Reshaping a nanobody interface against a Cardiobacterium plasmid stabilisation system protein

The starting design is a 114-residue nanobody (VHH) that lays its three CDRs and part of its framework against helices and loops of a plasmid stabilisation system protein from Cardiobacterium.

Target sequence: MYRIRWRNLATAALEDIAAYIAEDNYYAAMRMVGKIRSATDNMIAFMPWMFPADDNRPDLRICTLARPYLIYYRILEDEYTVEIIDIIHAARGSKR

Starting nanobody: QVQLVESGGGLVQAGGSLRLSCAASGSISNIDAMGWYRQAPGKQRELVAAIIDGGSIKYADSVKGRFTLSRDNAKNTVYLQMNSLKPEDTAVYYCNVWDDGDYWGQGTQVTVSS

Predicted complex (target, then binder):
């Protein structure tokens, strides 16, 4: 399986998502964080080539398993590593 | 809220065959992925085979040509046909289903004797 490396932007995005949801429901925030991490660790790490490339950033791929959030990552094949680049809410991701 | 029932493991001689099945039930909303992972003692869990919604199937290189993954969508069931089994295939095999989060079976032992 590929190693997972979190870029600073993605780590900050996850923290922001958790904080936003926790304003209304701490347990829901923890479930969403857990879902995002499971998607990276249990799905992307094992099959990073199975998710589609981003039309606007073709060096990036988009995992849609943790709705409503989009997980942007890239594959560093020479290092056998996946970098988690950003996590964006699908409504915001469709707007530039 | 999703329940997974695994079956088909056991002891088999090298060169033999086994068929694993995993049926998902309970509060199913939308299954995006189903598959099999395995873990040998002292090793990290590894992907064996998985299918993502849209039909793409990924196999581990070590099992390509020997194992076949199939899915019965009406029964929410995934099957793993394991042929030409080798001692290095010995592991606990776990079913995994993604339905708005991941769900794991309890695991089924596969033991391949030399």

Numbering runs sequentially along each chain, without an antibody scheme. In the binder's CDR3, Trp98 lies against target Lys35, Ser38, Ala39, Met43 and Leu65 and hydrogen bonds to the Leu65 backbone. Binder Asp100 forms a salt bridge with target Lys35, and binder Asp102 hydrogen bonds to target Ser38 and Asn42. CDR2 residues Ala50, Ile52 and Lys58 cover a hydrophobic patch of target Met47, Met50 and Phe51, while CDR1's Asp32 pairs with target Arg67. Framework residues Tyr37, Leu47 and Trp104 sit around target Asn42 and Phe46.

All structures and effects on binding here are computed predictions, not measurements. Each variant is compared with the parent, meaning the best design so far.

1. A50G with W98Y gives a much poorer predicted binder. The variant has no reliable pose, so its contacts are unknown. Glycine removes the methyl group that meets target Met47, and tyrosine lacks the indole NH that presumably bonds to the target's Leu65 backbone. Either loss could be responsible.

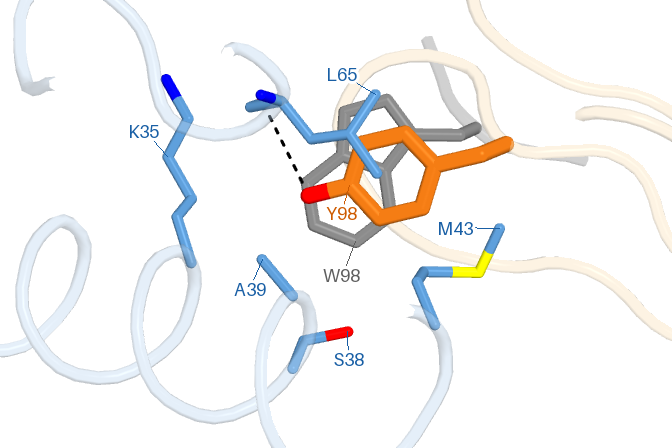
W98Y beside target Lys35, Ser38, Ala39, Met43 and Leu65, with the old side chain gray, the new one orange and target residues blue. Each close-up shows one of several predicted models, with close polar atoms joined by dashes; a bond that most other predictions lack is treated as absent in the text.

2. K58E, G101Y and D102N are predicted to be tolerated, without a gain, so the parent stays. Binder Glu58 still rests on target Met47 and Met50, hinting that charge is secondary there. The new Tyr101 packs against and hydrogen bonds to target Arg31, while Asn102 keeps the bond to target Ser38 but drops Asn42. Gains and losses may cancel.

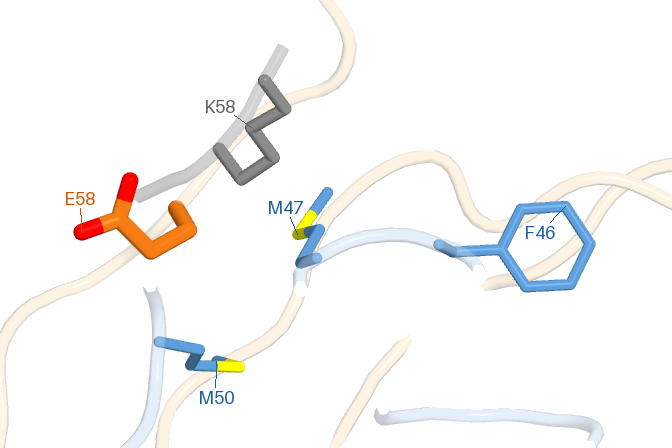
K58E with target Phe46, Met47 and Met50.

3. With W98F alone, predicted binding is weaker. Phenylalanine remains aromatic, but it is smaller and its ring cannot donate a hydrogen bond to the target's Leu65 backbone. That may matter in this parent, although no dependable pose emerges to confirm it.

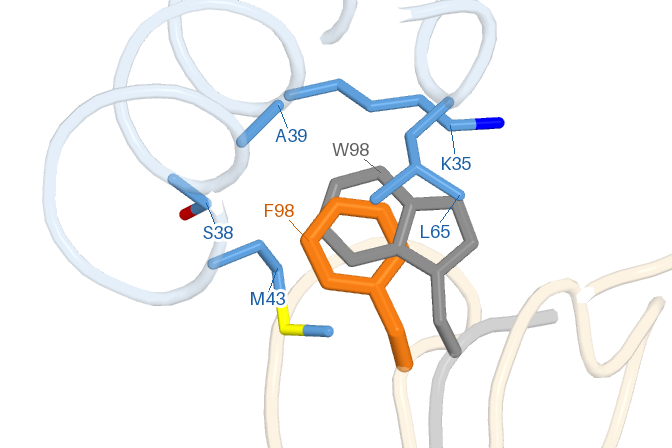
W98F among target Lys35, Ser38, Ala39, Met43 and Leu65.

4. D100A is predicted to be damaging. The aspartate's salt bridge with target Lys35 gives way to a methyl group that only grazes the lysine. Since this is a single replacement, the lost charge pair is the likely cause.

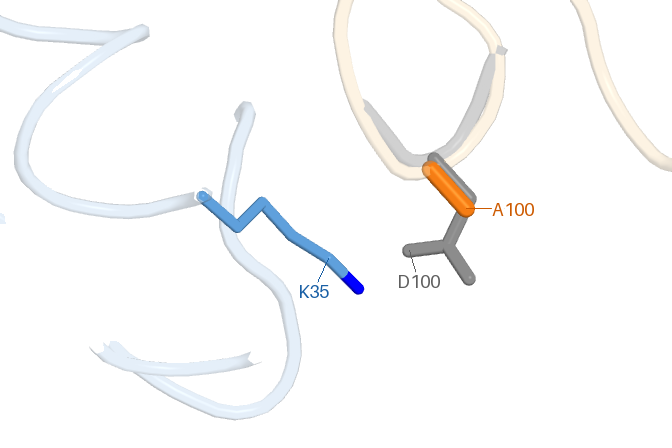
D100A next to target Lys35.

5. Combining I57V with D100A makes a poorer predicted binder, with no settled placement on the target. Binder Ile57 only brushes target Met50 in the parent. D100A is already costly alone, so removing the acid could account for the result.

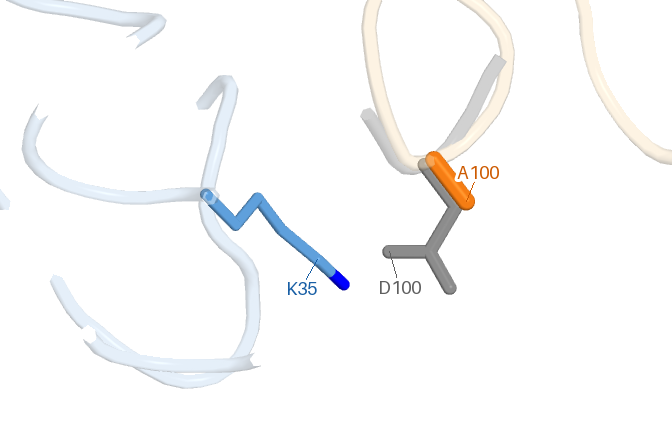
The D100A replacement and target Lys35.

6. For D53N plus K58L, predicted binding is stronger, and this variant becomes the parent. Binder position 53 has no consistent target contact before or after. Leu58 meets target Met47 and Met50 as lysine did, and an uncharged, greasy side chain plausibly suits methionines better, but neither replacement is tested separately.

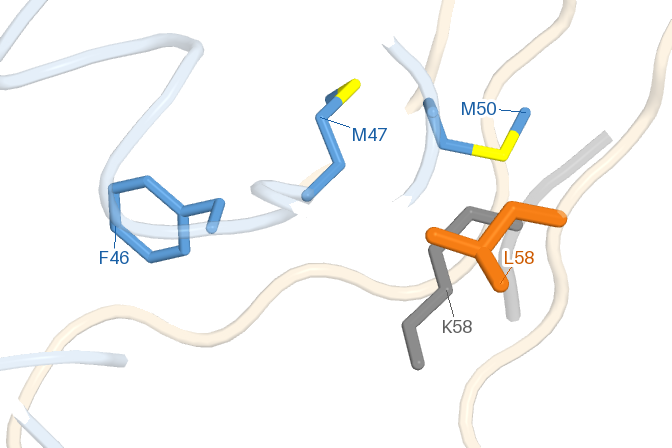
K58L alongside target Phe46, Met47 and Met50.

7. N30W and W98S together are predicted to be severely damaging, and the complex cannot be modelled with confidence. Serine is too small to fill the space Trp98 occupies between target Ala39, Met43 and Leu65. The new bulk at binder position 30, previously just touching target Arg67, could also interfere.

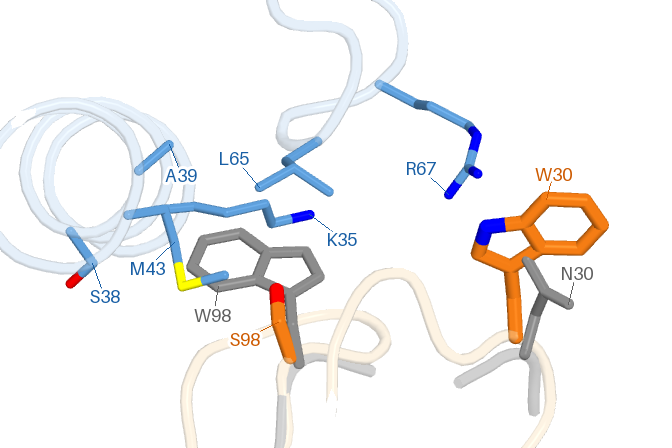
W98S and N30W laid onto the earlier design's pose, with target Lys35, Ser38, Ala39, Met43, Leu65 and Arg67.

8. W98F, now on the parent carrying Asn53 and Leu58, yields a far poorer predicted binder. Again there is no trustworthy pose. This parent also appears to rely on tryptophan's broad ring or its bond to the target's Leu65 backbone.

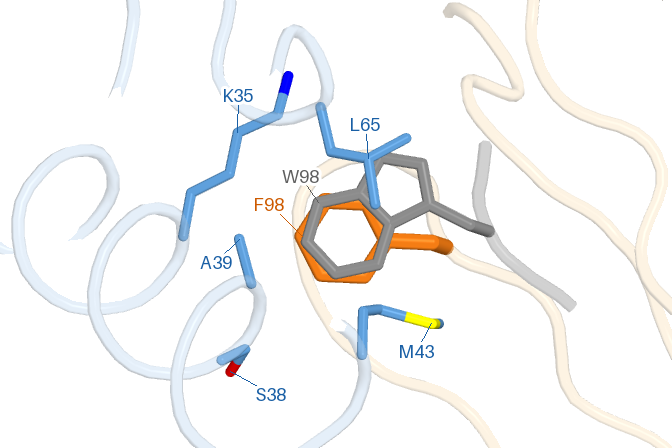
W98F facing target Lys35, Ser38, Ala39, Met43 and Leu65.

9. With N30G, S56T and W98F, predicted binding is much weaker. In the parent, binder Asn30 and Ser56 only skim target Arg67 and Met50, respectively. The new pose is uncertain, but W98F alone produces a large drop in this background, and the other two do not offset it.

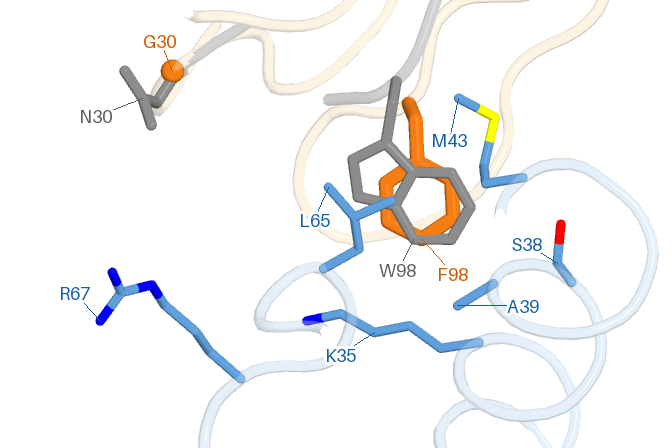
W98F and N30G with target Lys35, Ser38, Ala39, Met43, Leu65 and Arg67.

10. L58W, W98F and D102V give a far better predicted binder, and all three are carried forward. Binder Trp58 reaches target Phe46 as well as Met47 and Met50. Val102 trades a hydrogen bond to target Asn42 for packing against Lys35 and Ser38. Phe98 keeps tryptophan's packing partners without the backbone bond, and binder Asp32 gains a salt bridge to target Lys35. The added hydrophobic contact plausibly supports an arrangement that accommodates phenylalanine, though no single replacement can take the credit.

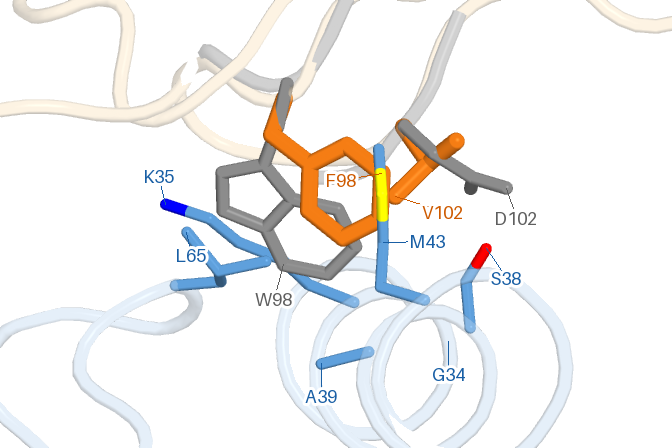
W98F and D102V, with the old binder laid onto the new pose, near target Gly34, Lys35, Ser38, Ala39, Met43 and Leu65.

11. I31A is predicted to be advantageous and joins the parent. Both side chains make only glancing contact with target Arg67, but the backbone of neighbouring binder Asn30 now hydrogen bonds to that arginine. The smaller residue may let CDR1 settle more favorably, even as binder Ile52 loses contact with target Met50.

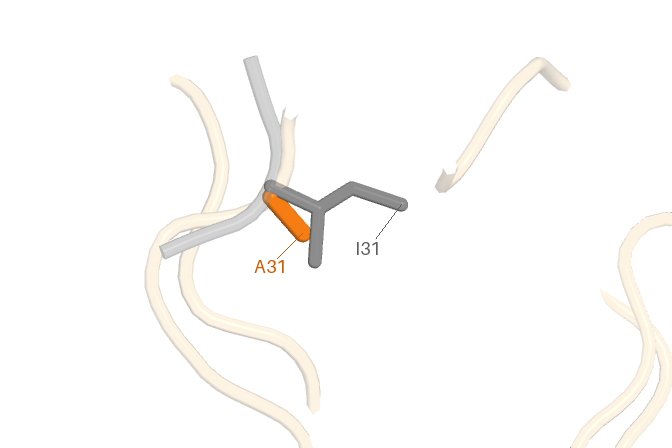
I31A, with no target residue close enough to be drawn.

12. W58N paired with F98W weakens predicted binding sharply. Binder Asn58 retains target Met50 but loses Phe46 and Met47, as might be expected of a short polar side chain. The restored Trp98 does not recover its backbone bond and no longer packs against target Lys35, so both positions may contribute.

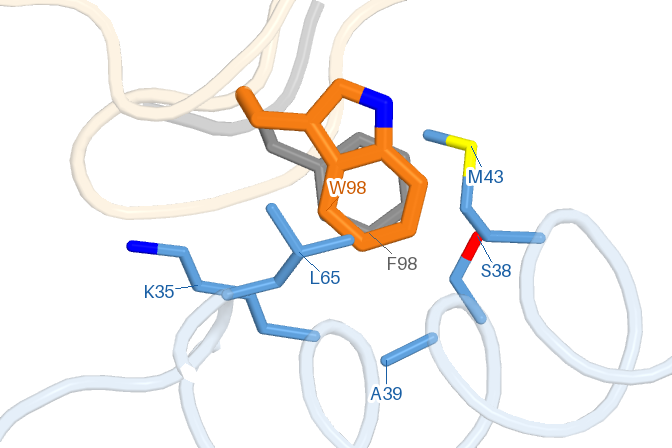
F98W amid target Lys35, Ser38, Ala39, Met43 and Leu65.

13. F98L leaves predicted binding about the same, and the parent keeps Phe98. Of the ring's target partners, leucine holds only Ala39. Elsewhere, binder Asp32 gains a bond to the target's Arg67 backbone and binder Ile52 regains target Met50. These may compensate, or this parent may depend less on position 98.

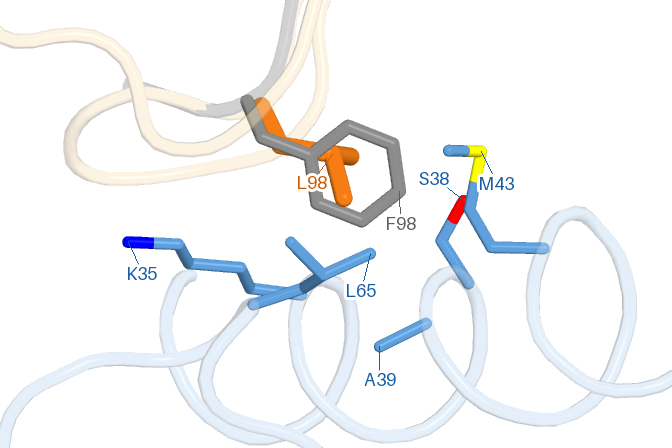
F98L with target Lys35, Ser38, Ala39, Met43 and Leu65.

14. The variant with A33Y, G35F and N53Q is a much poorer predicted binder. Binder Tyr33 still meets target Leu65 and Phe35 now packs against target Met43, but Gln53 loses the bond that the parent's Asn53 makes to the target's Thr64 backbone. Binder Asn30 and Asp32 also lose their links to target Arg67 and Lys35, respectively, suggesting that the added rings displace CDR1.

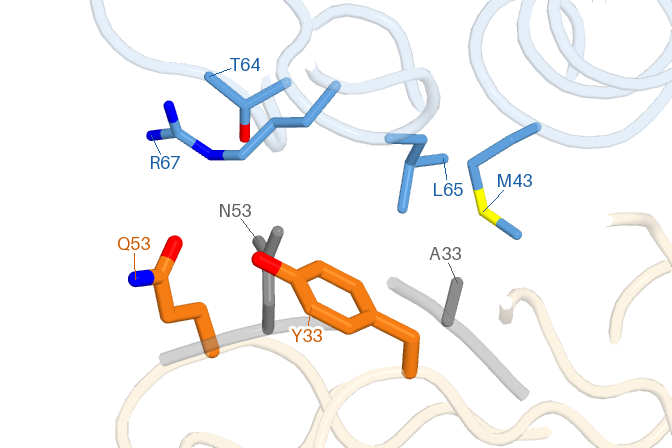
A33Y and N53Q near target Met43, Thr64, Leu65 and Arg67.

15. N30G, W58Y and V102E are predicted to be very damaging. Binder Gly30 loses the backbone bond to target Arg67, and Tyr58 covers target Phe46 and Met47 but not Met50. Glu102 hydrogen bonds to target Ser38 in place of valine's packing. With several contacts eroding together, the cause cannot be narrowed to one.

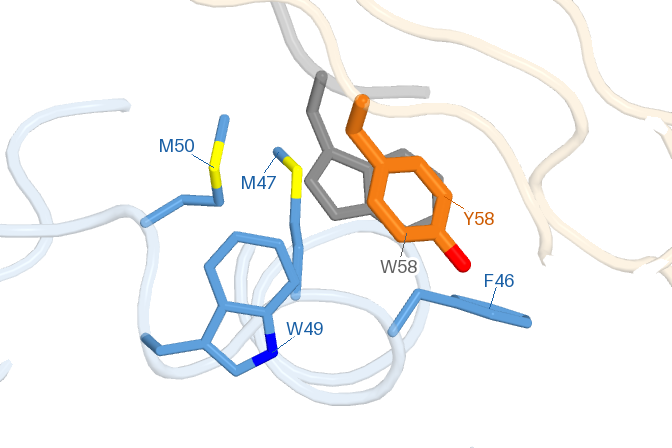
W58Y beside target Phe46, Met47, Trp49 and Met50.

16. D100E results in weaker predicted binding. In this parent, Asp100 forms its salt bridge with target Arg31, whereas glutamate hardly reaches either Arg31 or Lys35. The charge is unchanged, so the extra methylene probably misplaces the carboxylate.

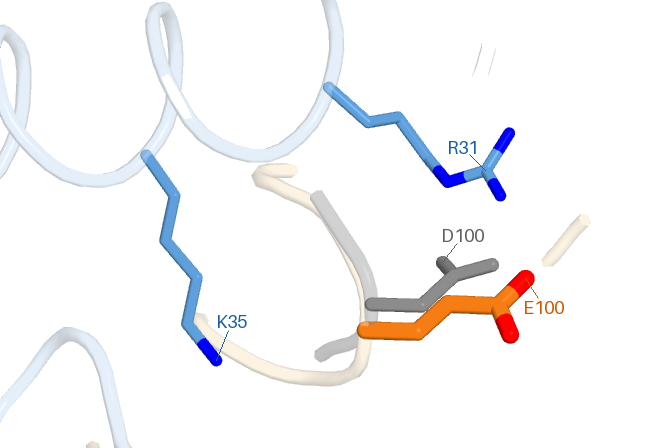
D100E with target Arg31 and Lys35.

17. With D99W, predicted binding is far weaker. The backbone of binder Asp99 hydrogen bonds to target Lys35, while Trp99 keeps only marginal contact. A backbone bond needs no particular side chain, so the bulky ring may be altering the shape of CDR3.

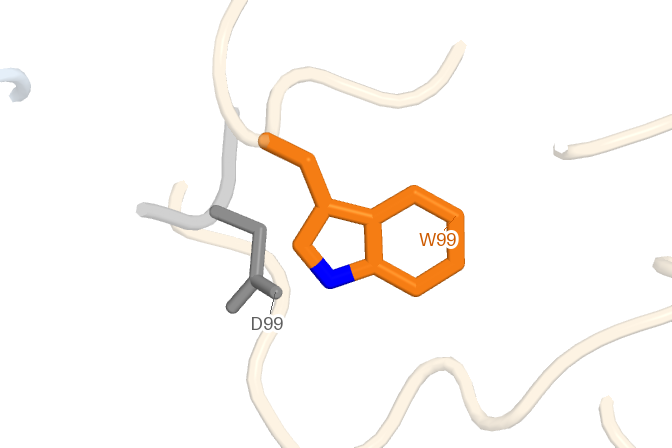
D99W, with no target residue near enough to be shown.

18. A31I, D32R and V102L make a far poorer predicted binder, with no convincing pose. The parent's Asp32 bridges target Lys35 and Arg67, so an arginine there would probably be repelled by both. However, A31I also undoes an earlier gain, and the effect of leucine at 102 is not isolated.

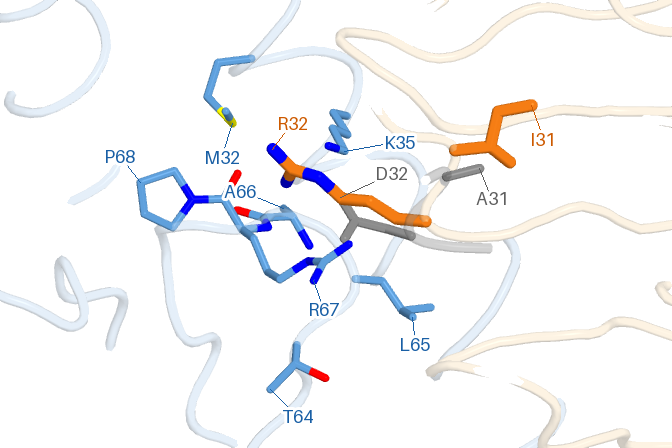
D32R and A31I laid onto the earlier design's pose, with target Met32, Lys35, Thr64, Leu65, Ala66, Arg67 and Pro68.

The best design overall is variant 11, a far better predicted binder than the start, with a confidently modelled interface. It carries I31A, D53N, K58W, W98F and D102V.

Final nanobody: QVQLVESGGGLVQAGGSLRLSCAASGSISNADAMGWYRQAPGKQRELVAAIINGGSIWYADSVKGRFTLSRDNAKNTVYLQMNSLKPEDTAVYYCNVFDDGVYWGQGTQVTVSS

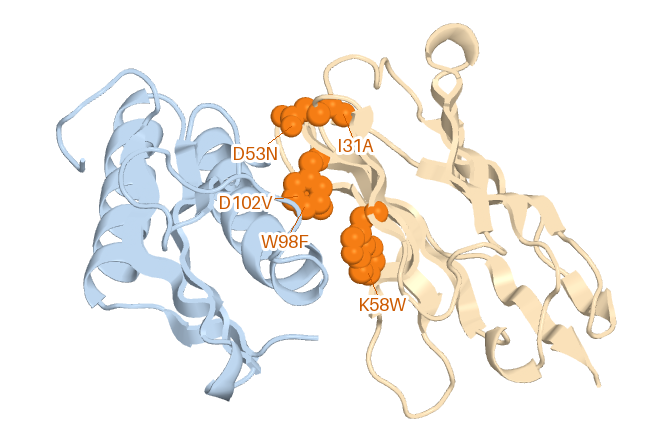
The whole final complex, with the target pale blue, the binder pale orange and side chains that differ from the start as orange spheres.

Against this target, the predictions favor hydrophobic packing bordered by well-placed acids. Tryptophan at binder position 58 spans target Phe46, Met47 and Met50, and valine at 102 rests on target Lys35 and Ser38, although their benefit is seen only in combination with Phe98. Binder position 98 needs a hydrophobic side chain facing target Ala39, Met43 and Leu65. The preferred one depends on context: tryptophan in the early parents, and phenylalanine or leucine in the final design.

Around that core, the predictions favor aspartate at binder 32 for target Lys35 and Arg67, aspartate at 100 for target Arg31, and a small residue at 31. They also support keeping binder Asp99 and, less certainly, Asn30 and Asn53, all of which make hydrogen bonds involving backbone. They argue against removing or lengthening the acid at 100 and against tryptophan at 99. On the evidence of combined replacements only, they also disfavor a positive charge at 32, large rings at 33 and 35, and shrinking Trp58.